# Fitting a helical minibinder to the strands of Cas2

The site on the CRISPR-associated endoribonuclease Cas2 from Negativicutes posed a problem of mixed chemistry. Its strands presented aliphatic side chains and a tyrosine, with charged and polar groups close beside them. A binder had to cover the nonpolar surface without stripping those groups of water and leaving them unpaired.

Target sequence: MKKFIVLIIYDIVDNKIRLKMVKCLERYGVRVQKSAFEALLNRKQYDAMIRQCSRLINPNIDSLRIYILDDLVKIYTWGIGERKEQDCVIL

Starting minibinder, 91 residues: SREARERLLRRMRMQQEVARQVFAGQEDEPVTEAALRRLRRRMTERVRRRGLDVRRYEGLFEAFLDLGRLADNAAEMLAAIDRTIRSVEAL

Modelled complex:
Amino acid sequence: MKKFIVLIIYDIVDNKIRLKMVKCLERYGVRVQKSAFEALLNRKQYDAMIRQCSRLINPNIDSLRIYILDDLVKIYTWGIGERKEQDCVIL
Amino acid sequence: SREARERLLRRMRMQQEVARQVFAGQEDEPVTEAALRRLRRRMTERVRRRGLDVRRYEGLFEAFLDLGRLADNAAEMLAAIDRTIRSVEAL
């Protein structure tokens, strides 16, 4: 299975929810900045991570942004700044 | 594919150089929104001067700008960019 690098950046207001996000992301990757993780994933791992982490977002006050580092960098956003499903060509 | 990875790396290295130039002599200073707007403009200009398609860089611009938003200073932003490039290189 092909693997790719994913940057995961979140802004979560509630401390308890933020700790849950950290615990989820630690299963998949490593913390690289305050509120940022980097993971090397295949498609199955990526889909599982997204299912687990996106449920933690309160869309009125939190955000989760994911950059898939492939030939063209794809952006997916949950919560603040969310756009409904968009073309893989970014912005 | 190996070709897709090499294209991504060339794009990343180009924009890393722009970021290094923008923040030269300012490494200990906070990364402000104004500085990020200036960086985006300079990254866009570099792509256009090379006769390249800006649309193919927009996702990469956003990723680097978000690394800057999370950084306490420009040195941390530049280090995060470098770490990300090295991760893709190691694939």

All structures and outcomes here were predicted by a model, not measured, and real binding may differ. Each mutant was built from and compared with the reference, meaning the best design up to that point.

## L70G and E76D

Binder Leu70, in helix 3, lay against target Ile9 and Ser35, while binder Glu76, in helix 4, only grazed target Gln33. The mutant was a far poorer predicted binder, and the starting design remained the reference. No reliable pose emerged. Glycine probably removed useful packing and loosened the helix, although E76D may have contributed.

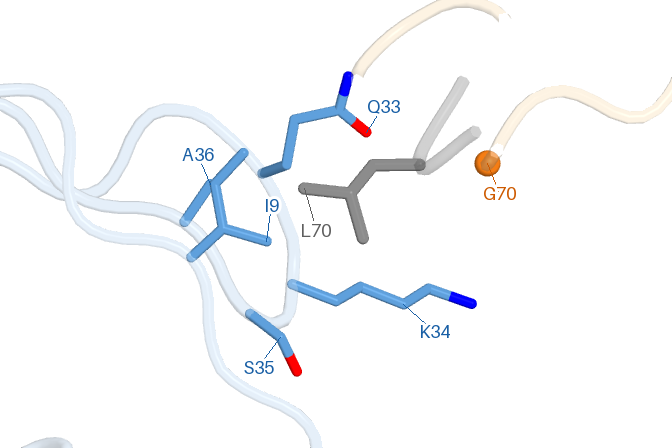
L70G beside target Ile9, Gln33 and Ser35, with the old side chain gray, the new residue orange and target residues blue. Here and below, any dashes link polar atoms that lie close in one sampled model; a bond that most other predictions lack is treated as absent in the text.

## T44I and T84L

Binder Thr44, in helix 2, had no consistent target contact, and Thr84, in helix 4, just reached target Glu38 and Leu69. The pair was expected to help, and this mutant became the reference. Leu84 settled against target Leu69, plausibly because a longer nonpolar side chain bridged the gap. Ile44 still made no steady contact, but an effect through the binder's fold could not be excluded.

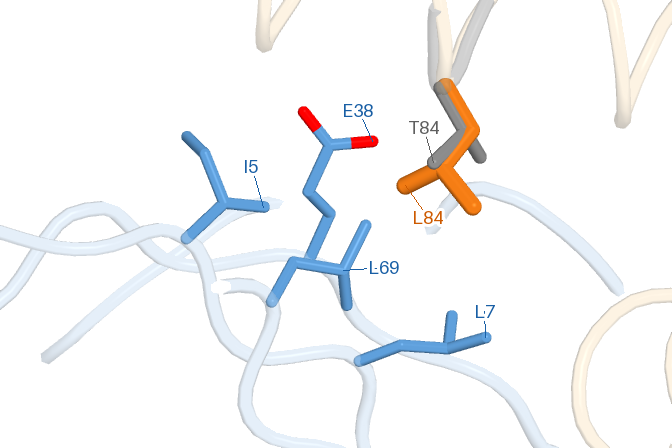
T84L among target Ile5, Leu7, Glu38 and Leu69.

## L8E and S87Y

Binder Leu8, in helix 1, rested on target Leu69 and Asp70, and binder Ser87, in helix 4, hydrogen-bonded to target Glu38. These mutations were expected to hurt badly. The binder could not be placed with confidence. Glutamate may have been repelled by target Asp70, and tyrosine may have been too long to reproduce the serine's bond.

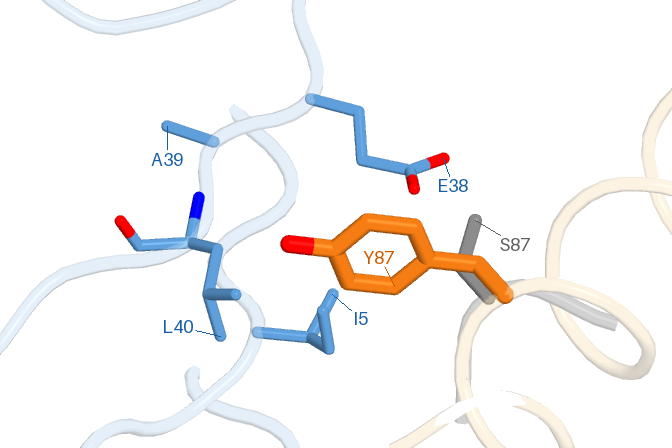
S87Y overlaid on the reference pose, near target Ile5, Glu38 and Leu40.

## L67T and E76H

In helix 3, binder Leu67 touched target Leu7 and made a backbone hydrogen bond to target Gln33, which binder Glu76 brushed. The result was expected to be a much weaker binder. With no trustworthy pose, the cause remained a guess: threonine is shorter than leucine and less suited to a helix, so it may have disturbed both interactions.

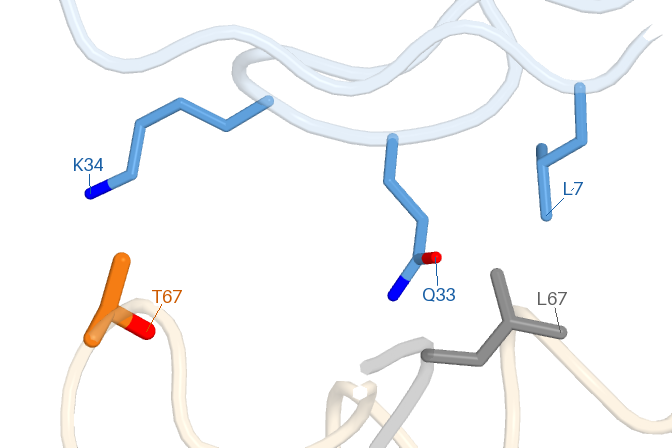
L67T superimposed on the reference pose, with target Leu7, Gln33 and Lys34.

## A4N and L67A

Binder Ala4, in helix 1, sat against target Asp71, while binder Leu67 met target Leu7 and Gln33. A far poorer predicted binder resulted, without a dependable pose. Alanine favors helices, so lost nonpolar bulk would explain both position 67 mutants better than helix disruption would. Each carried a second mutation, however.

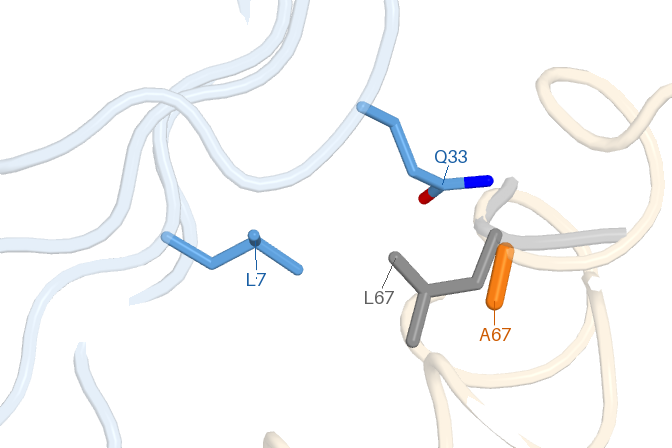
L67A laid onto the reference pose beside target Leu7 and Gln33.

## L60Y and R83Y

Binder Leu60, in helix 3, contacted target Val73, and binder Arg83, in helix 4, leaned on target Val32. Together the tyrosines were expected to hurt greatly.

Both kept those partners, and Tyr60 added a hydrogen bond to the backbone of target Asp70. Elsewhere, gains included a salt bridge from binder Asp72 to target Lys34, while binder Arg56 lost target Leu72 and binder Leu70 lost target Gln33. These contacts did not explain so large a decline.

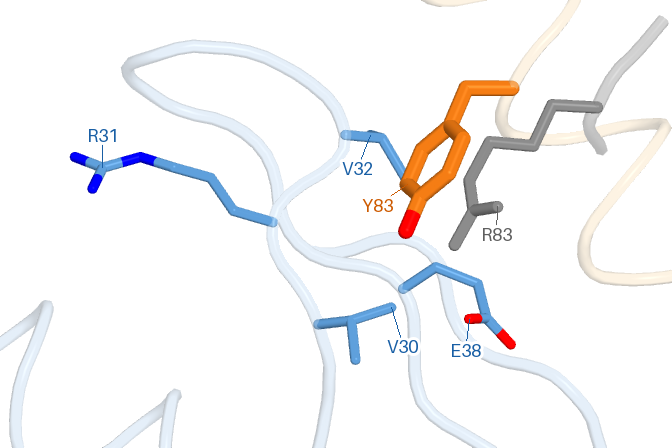
R83Y near target Val30, Arg31, Val32 and Glu38.

## L8H and D66S

Binder Leu8 covered target Leu69 and Asp70. Binder Asp66, in helix 3, formed a salt bridge with target Arg65, hydrogen-bonded to target Tyr67 and nestled against that ring and Ile9. This mutant was expected to be a far weaker binder. It had no convincing pose. Serine lacks aspartate's charge and reach, which likely dismantled the polar network, and histidine may have been a poor substitute for leucine.

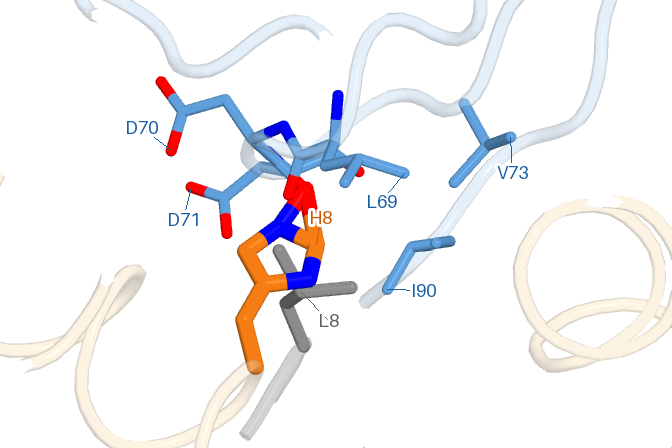
L8H next to target Leu69, Asp70 and Asp71.

## A63W and D66Y

Binder Ala63, in helix 3, touched target Tyr67, one turn from binder Asp66 and its bonds to target Arg65 and Tyr67. The two aromatics were expected to hurt severely. The model found no secure placement. Neighboring large rings probably crowded the surface, and tyrosine could not replace the salt bridge.

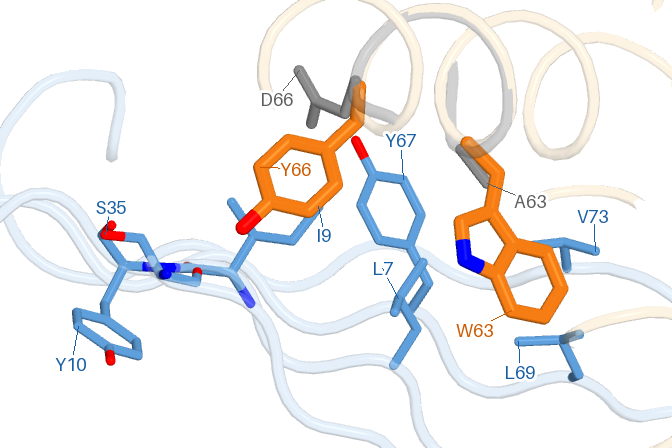
A63W and D66Y overlaid on the reference pose, around target Leu7, Ile9 and Tyr67.

## G59N and A63L

Binder Gly59, in helix 3, skimmed target Tyr67, Val73 and Ile75, while binder Ala63 contacted Tyr67 alone. The mutant was a better predicted binder and became the reference.

Asn59 hydrogen-bonded to the backbone of target Val73 and lay against Val73 and Ile75. Leu63 reached target Leu7 as well as Tyr67. Binder Val88 gained target Ile5, although binder Leu67 gave up Leu7 and Leu70 left Ser35. Both new side chains plausibly filled unused space, but their shares of the gain were unresolved.

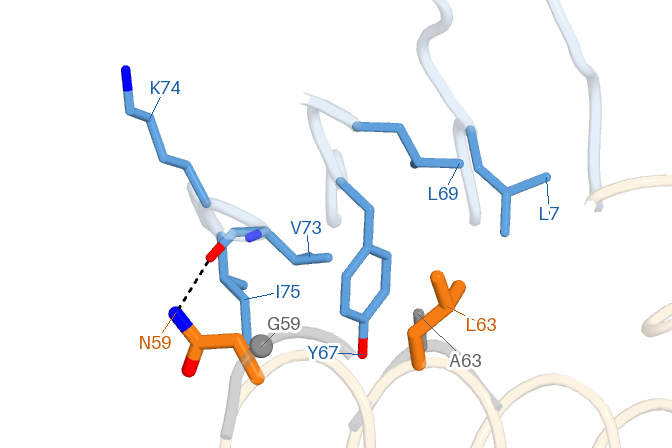
G59N and A63L with target Leu7, Tyr67, Val73 and Ile75.

## N59L and L70Q

Binder Asn59 bonded to the target backbone at Val73 and touched Ile75, while binder Leu70 met target Ile9 and Gln33. The changes were expected to make a much weaker binder.

Leu59 touched target Val73 and Cys88 but could not form the hydrogen bond. Gln70 kept the same neighbors, placing a polar amide by nonpolar Ile9. Binder Arg7 and Arg11 also lost their bonds to target Asp71. Any of these changes could have contributed.

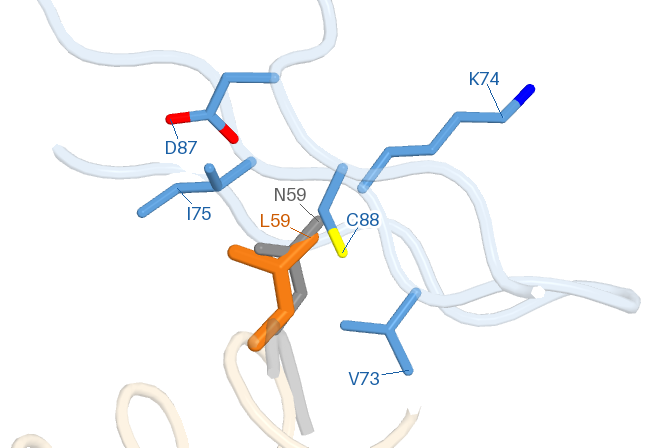
N59L beside target Val73, Ile75 and Cys88.

## E58P and L63M

Binder Glu58, in helix 3, had no lasting target contact in the reference, and Leu63 spanned target Leu7 and Tyr67. Predicted binding was essentially unchanged, so neither mutation was kept. Pro58 touched target Val89, and Met63 extended its packing to target Leu69 and Val73. Flexible methionine seemed to fit, but the broader contact brought no evident net benefit.

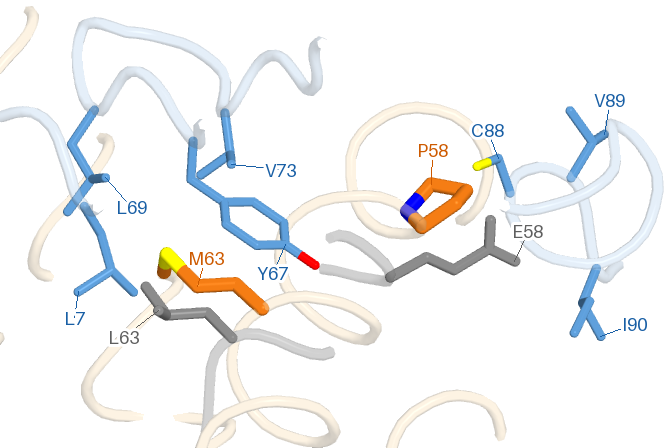
L63M and E58P near target Leu7, Tyr67, Leu69, Val73 and Val89.

## S1H and R11F

The binder's terminal Ser1 lightly touched target Lys2. Binder Arg11, in helix 1, held target Asp71 through a salt bridge and a hydrogen bond to its backbone. This was a far poorer predicted binder. His1 remained marginal, Phe11 found no steady partner, and binder Arg7 also lost its bridge to Asp71. Losing this charge pairing was the likelier cause.

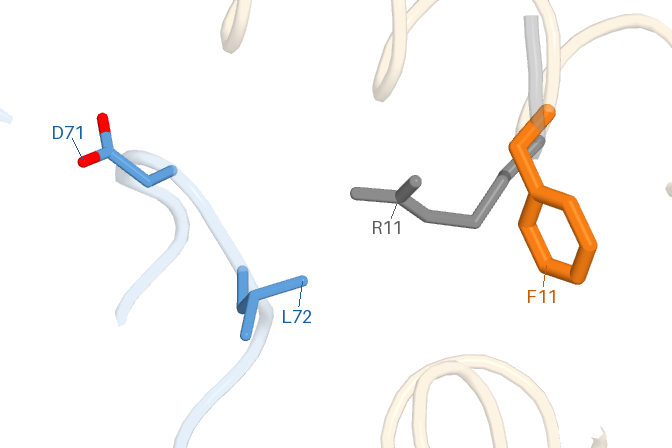
R11F by target Asp71 and Leu72.

## R7Q and L60M

Binder Arg7, in helix 1, paired with target Asp71, and binder Leu60 rested on target Val73. The mutations were expected neither to help nor to hurt overall, and the reference stood. Met60 preserved the packing, while Gln7 made no regular contact. The Arg7 bridge therefore looked dispensable, perhaps because Arg11 remained.

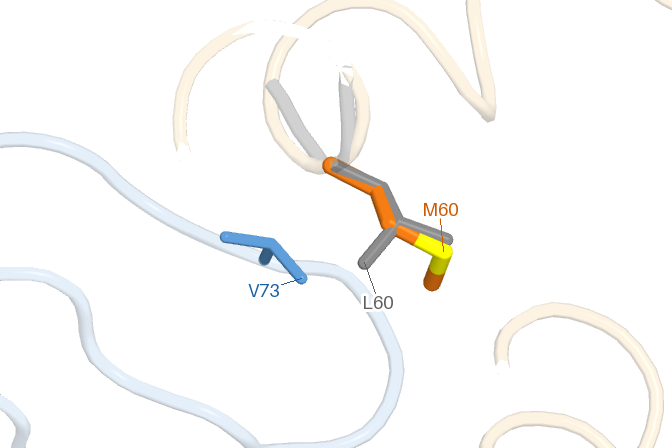
L60M with target Val73.

## R11Y and L63I

Binder Arg11 engaged target Asp71, and binder Leu63 lay across target Leu7 and Tyr67. Replacing both was expected to hurt substantially. Tyr11 had no persistent contact, and the Arg7 bridge vanished again. Ile63 kept target Tyr67 but traded Leu7 for Leu69. The missing charge probably mattered, and isoleucine's branching near the backbone may have altered the fit.

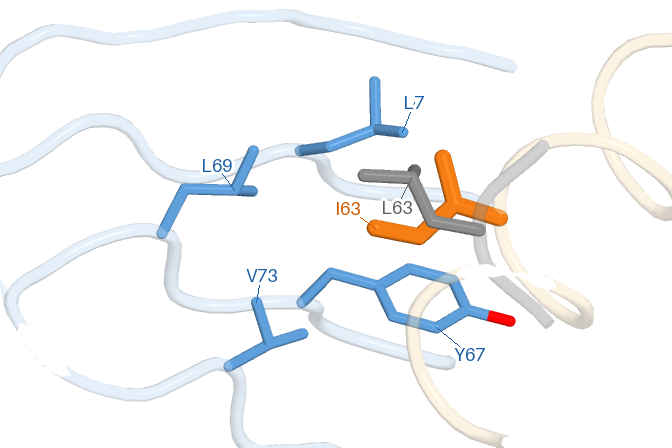
L63I among target Leu7, Tyr67, Leu69 and Val73.

## R11L and E62R

Binder Arg11 was bonded to target Asp71. Binder Glu62, in helix 3, touched target Ile75 and made a backbone hydrogen bond to target Tyr67. The mutant was expected to be a weaker binder and was not kept.

Arg62 retained both contacts and added packing against Tyr67, but came near the like charge of the target's own Arg83. Leu11 and Arg7 made no bonds to Asp71, and binder Leu8 left target Leu69. A loosened helix 1 and charge repulsion were both plausible causes.

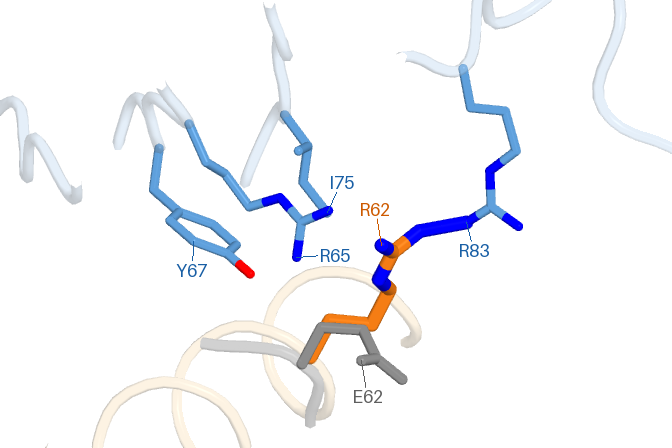
E62R with target Arg65, Tyr67, Ile75 and Arg83.

## N59G and L70I

Binder Asn59 contacted target Val73 and Ile75, including the bond to the Val73 backbone, and binder Leu70 adjoined target Ile9 and Gln33. The mutant was a comparable predicted binder and did not replace the reference.

Gly59 lost the bond and scarcely reached the target. Ile70 kept both neighbors, and binder Leu67 regained target Leu7. This suggested that Asn59 was not essential and that Leu63 mattered more in the earlier gain, although compensation by Ile70 remained possible.

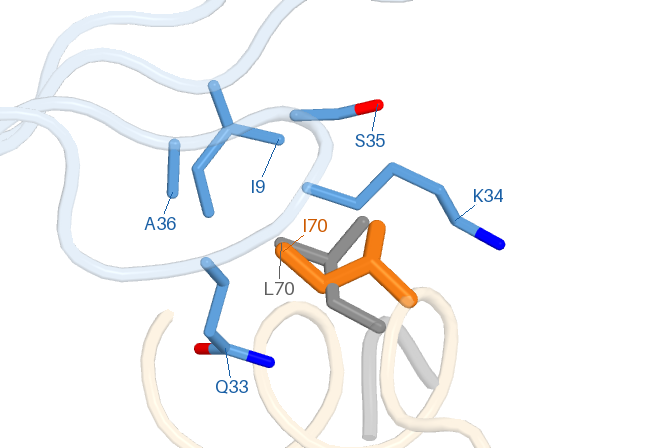
L70I alongside target Ile9, Gln33 and Ser35.

## The design with T44I, G59N, A63L and T84L

The best design carried these four mutations. It was a far better predicted binder than the start, with a confidently modelled interface.

Final sequence: SREARERLLRRMRMQQEVARQVFAGQEDEPVTEAALRRLRRRMIERVRRRGLDVRRYENLFELFLDLGRLADNAAEMLAAIDRLIRSVEAL

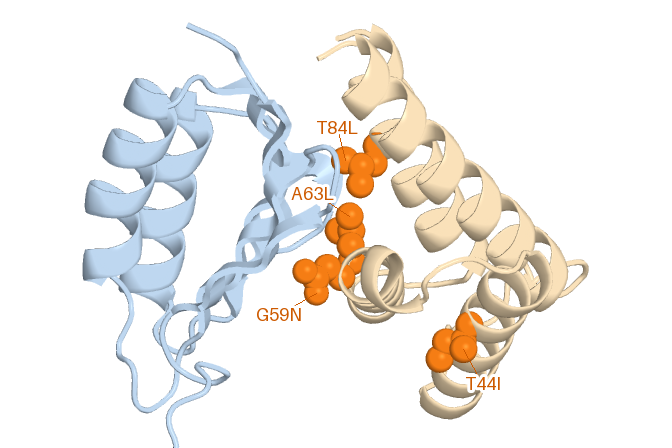
The final complex, with the target pale blue, the binder pale orange and side chains that differ from the start as orange spheres.

## What the predictions favored

The predictions favored medium-sized nonpolar side chains over the target's strands: binder Leu63 on target Leu7 and Tyr67, Leu84 on Leu69, Leu60 on Val73 and Leu70 on Ile9. Methionine appeared acceptable at binder positions 60 and 63, as did isoleucine at 70. Keeping binder Leu8 and Leu67 was also favored.

Around this packing, they favored complementary charges, with binder Arg11 facing target Asp71 and binder Asp66 facing target Arg65 and Tyr67. Binder Ser87 offered a small polar partner for target Glu38, whereas binder Arg7 and Asn59 seemed more negotiable.

Because mutations came in pairs, each preference remained an inference. Within that limit, the predictions argued against uncharged replacements at binder positions 11 and 66, small or polar residues at 8, 67 and 70, and bulky aromatics at 60, 63, 66, 83 and 87.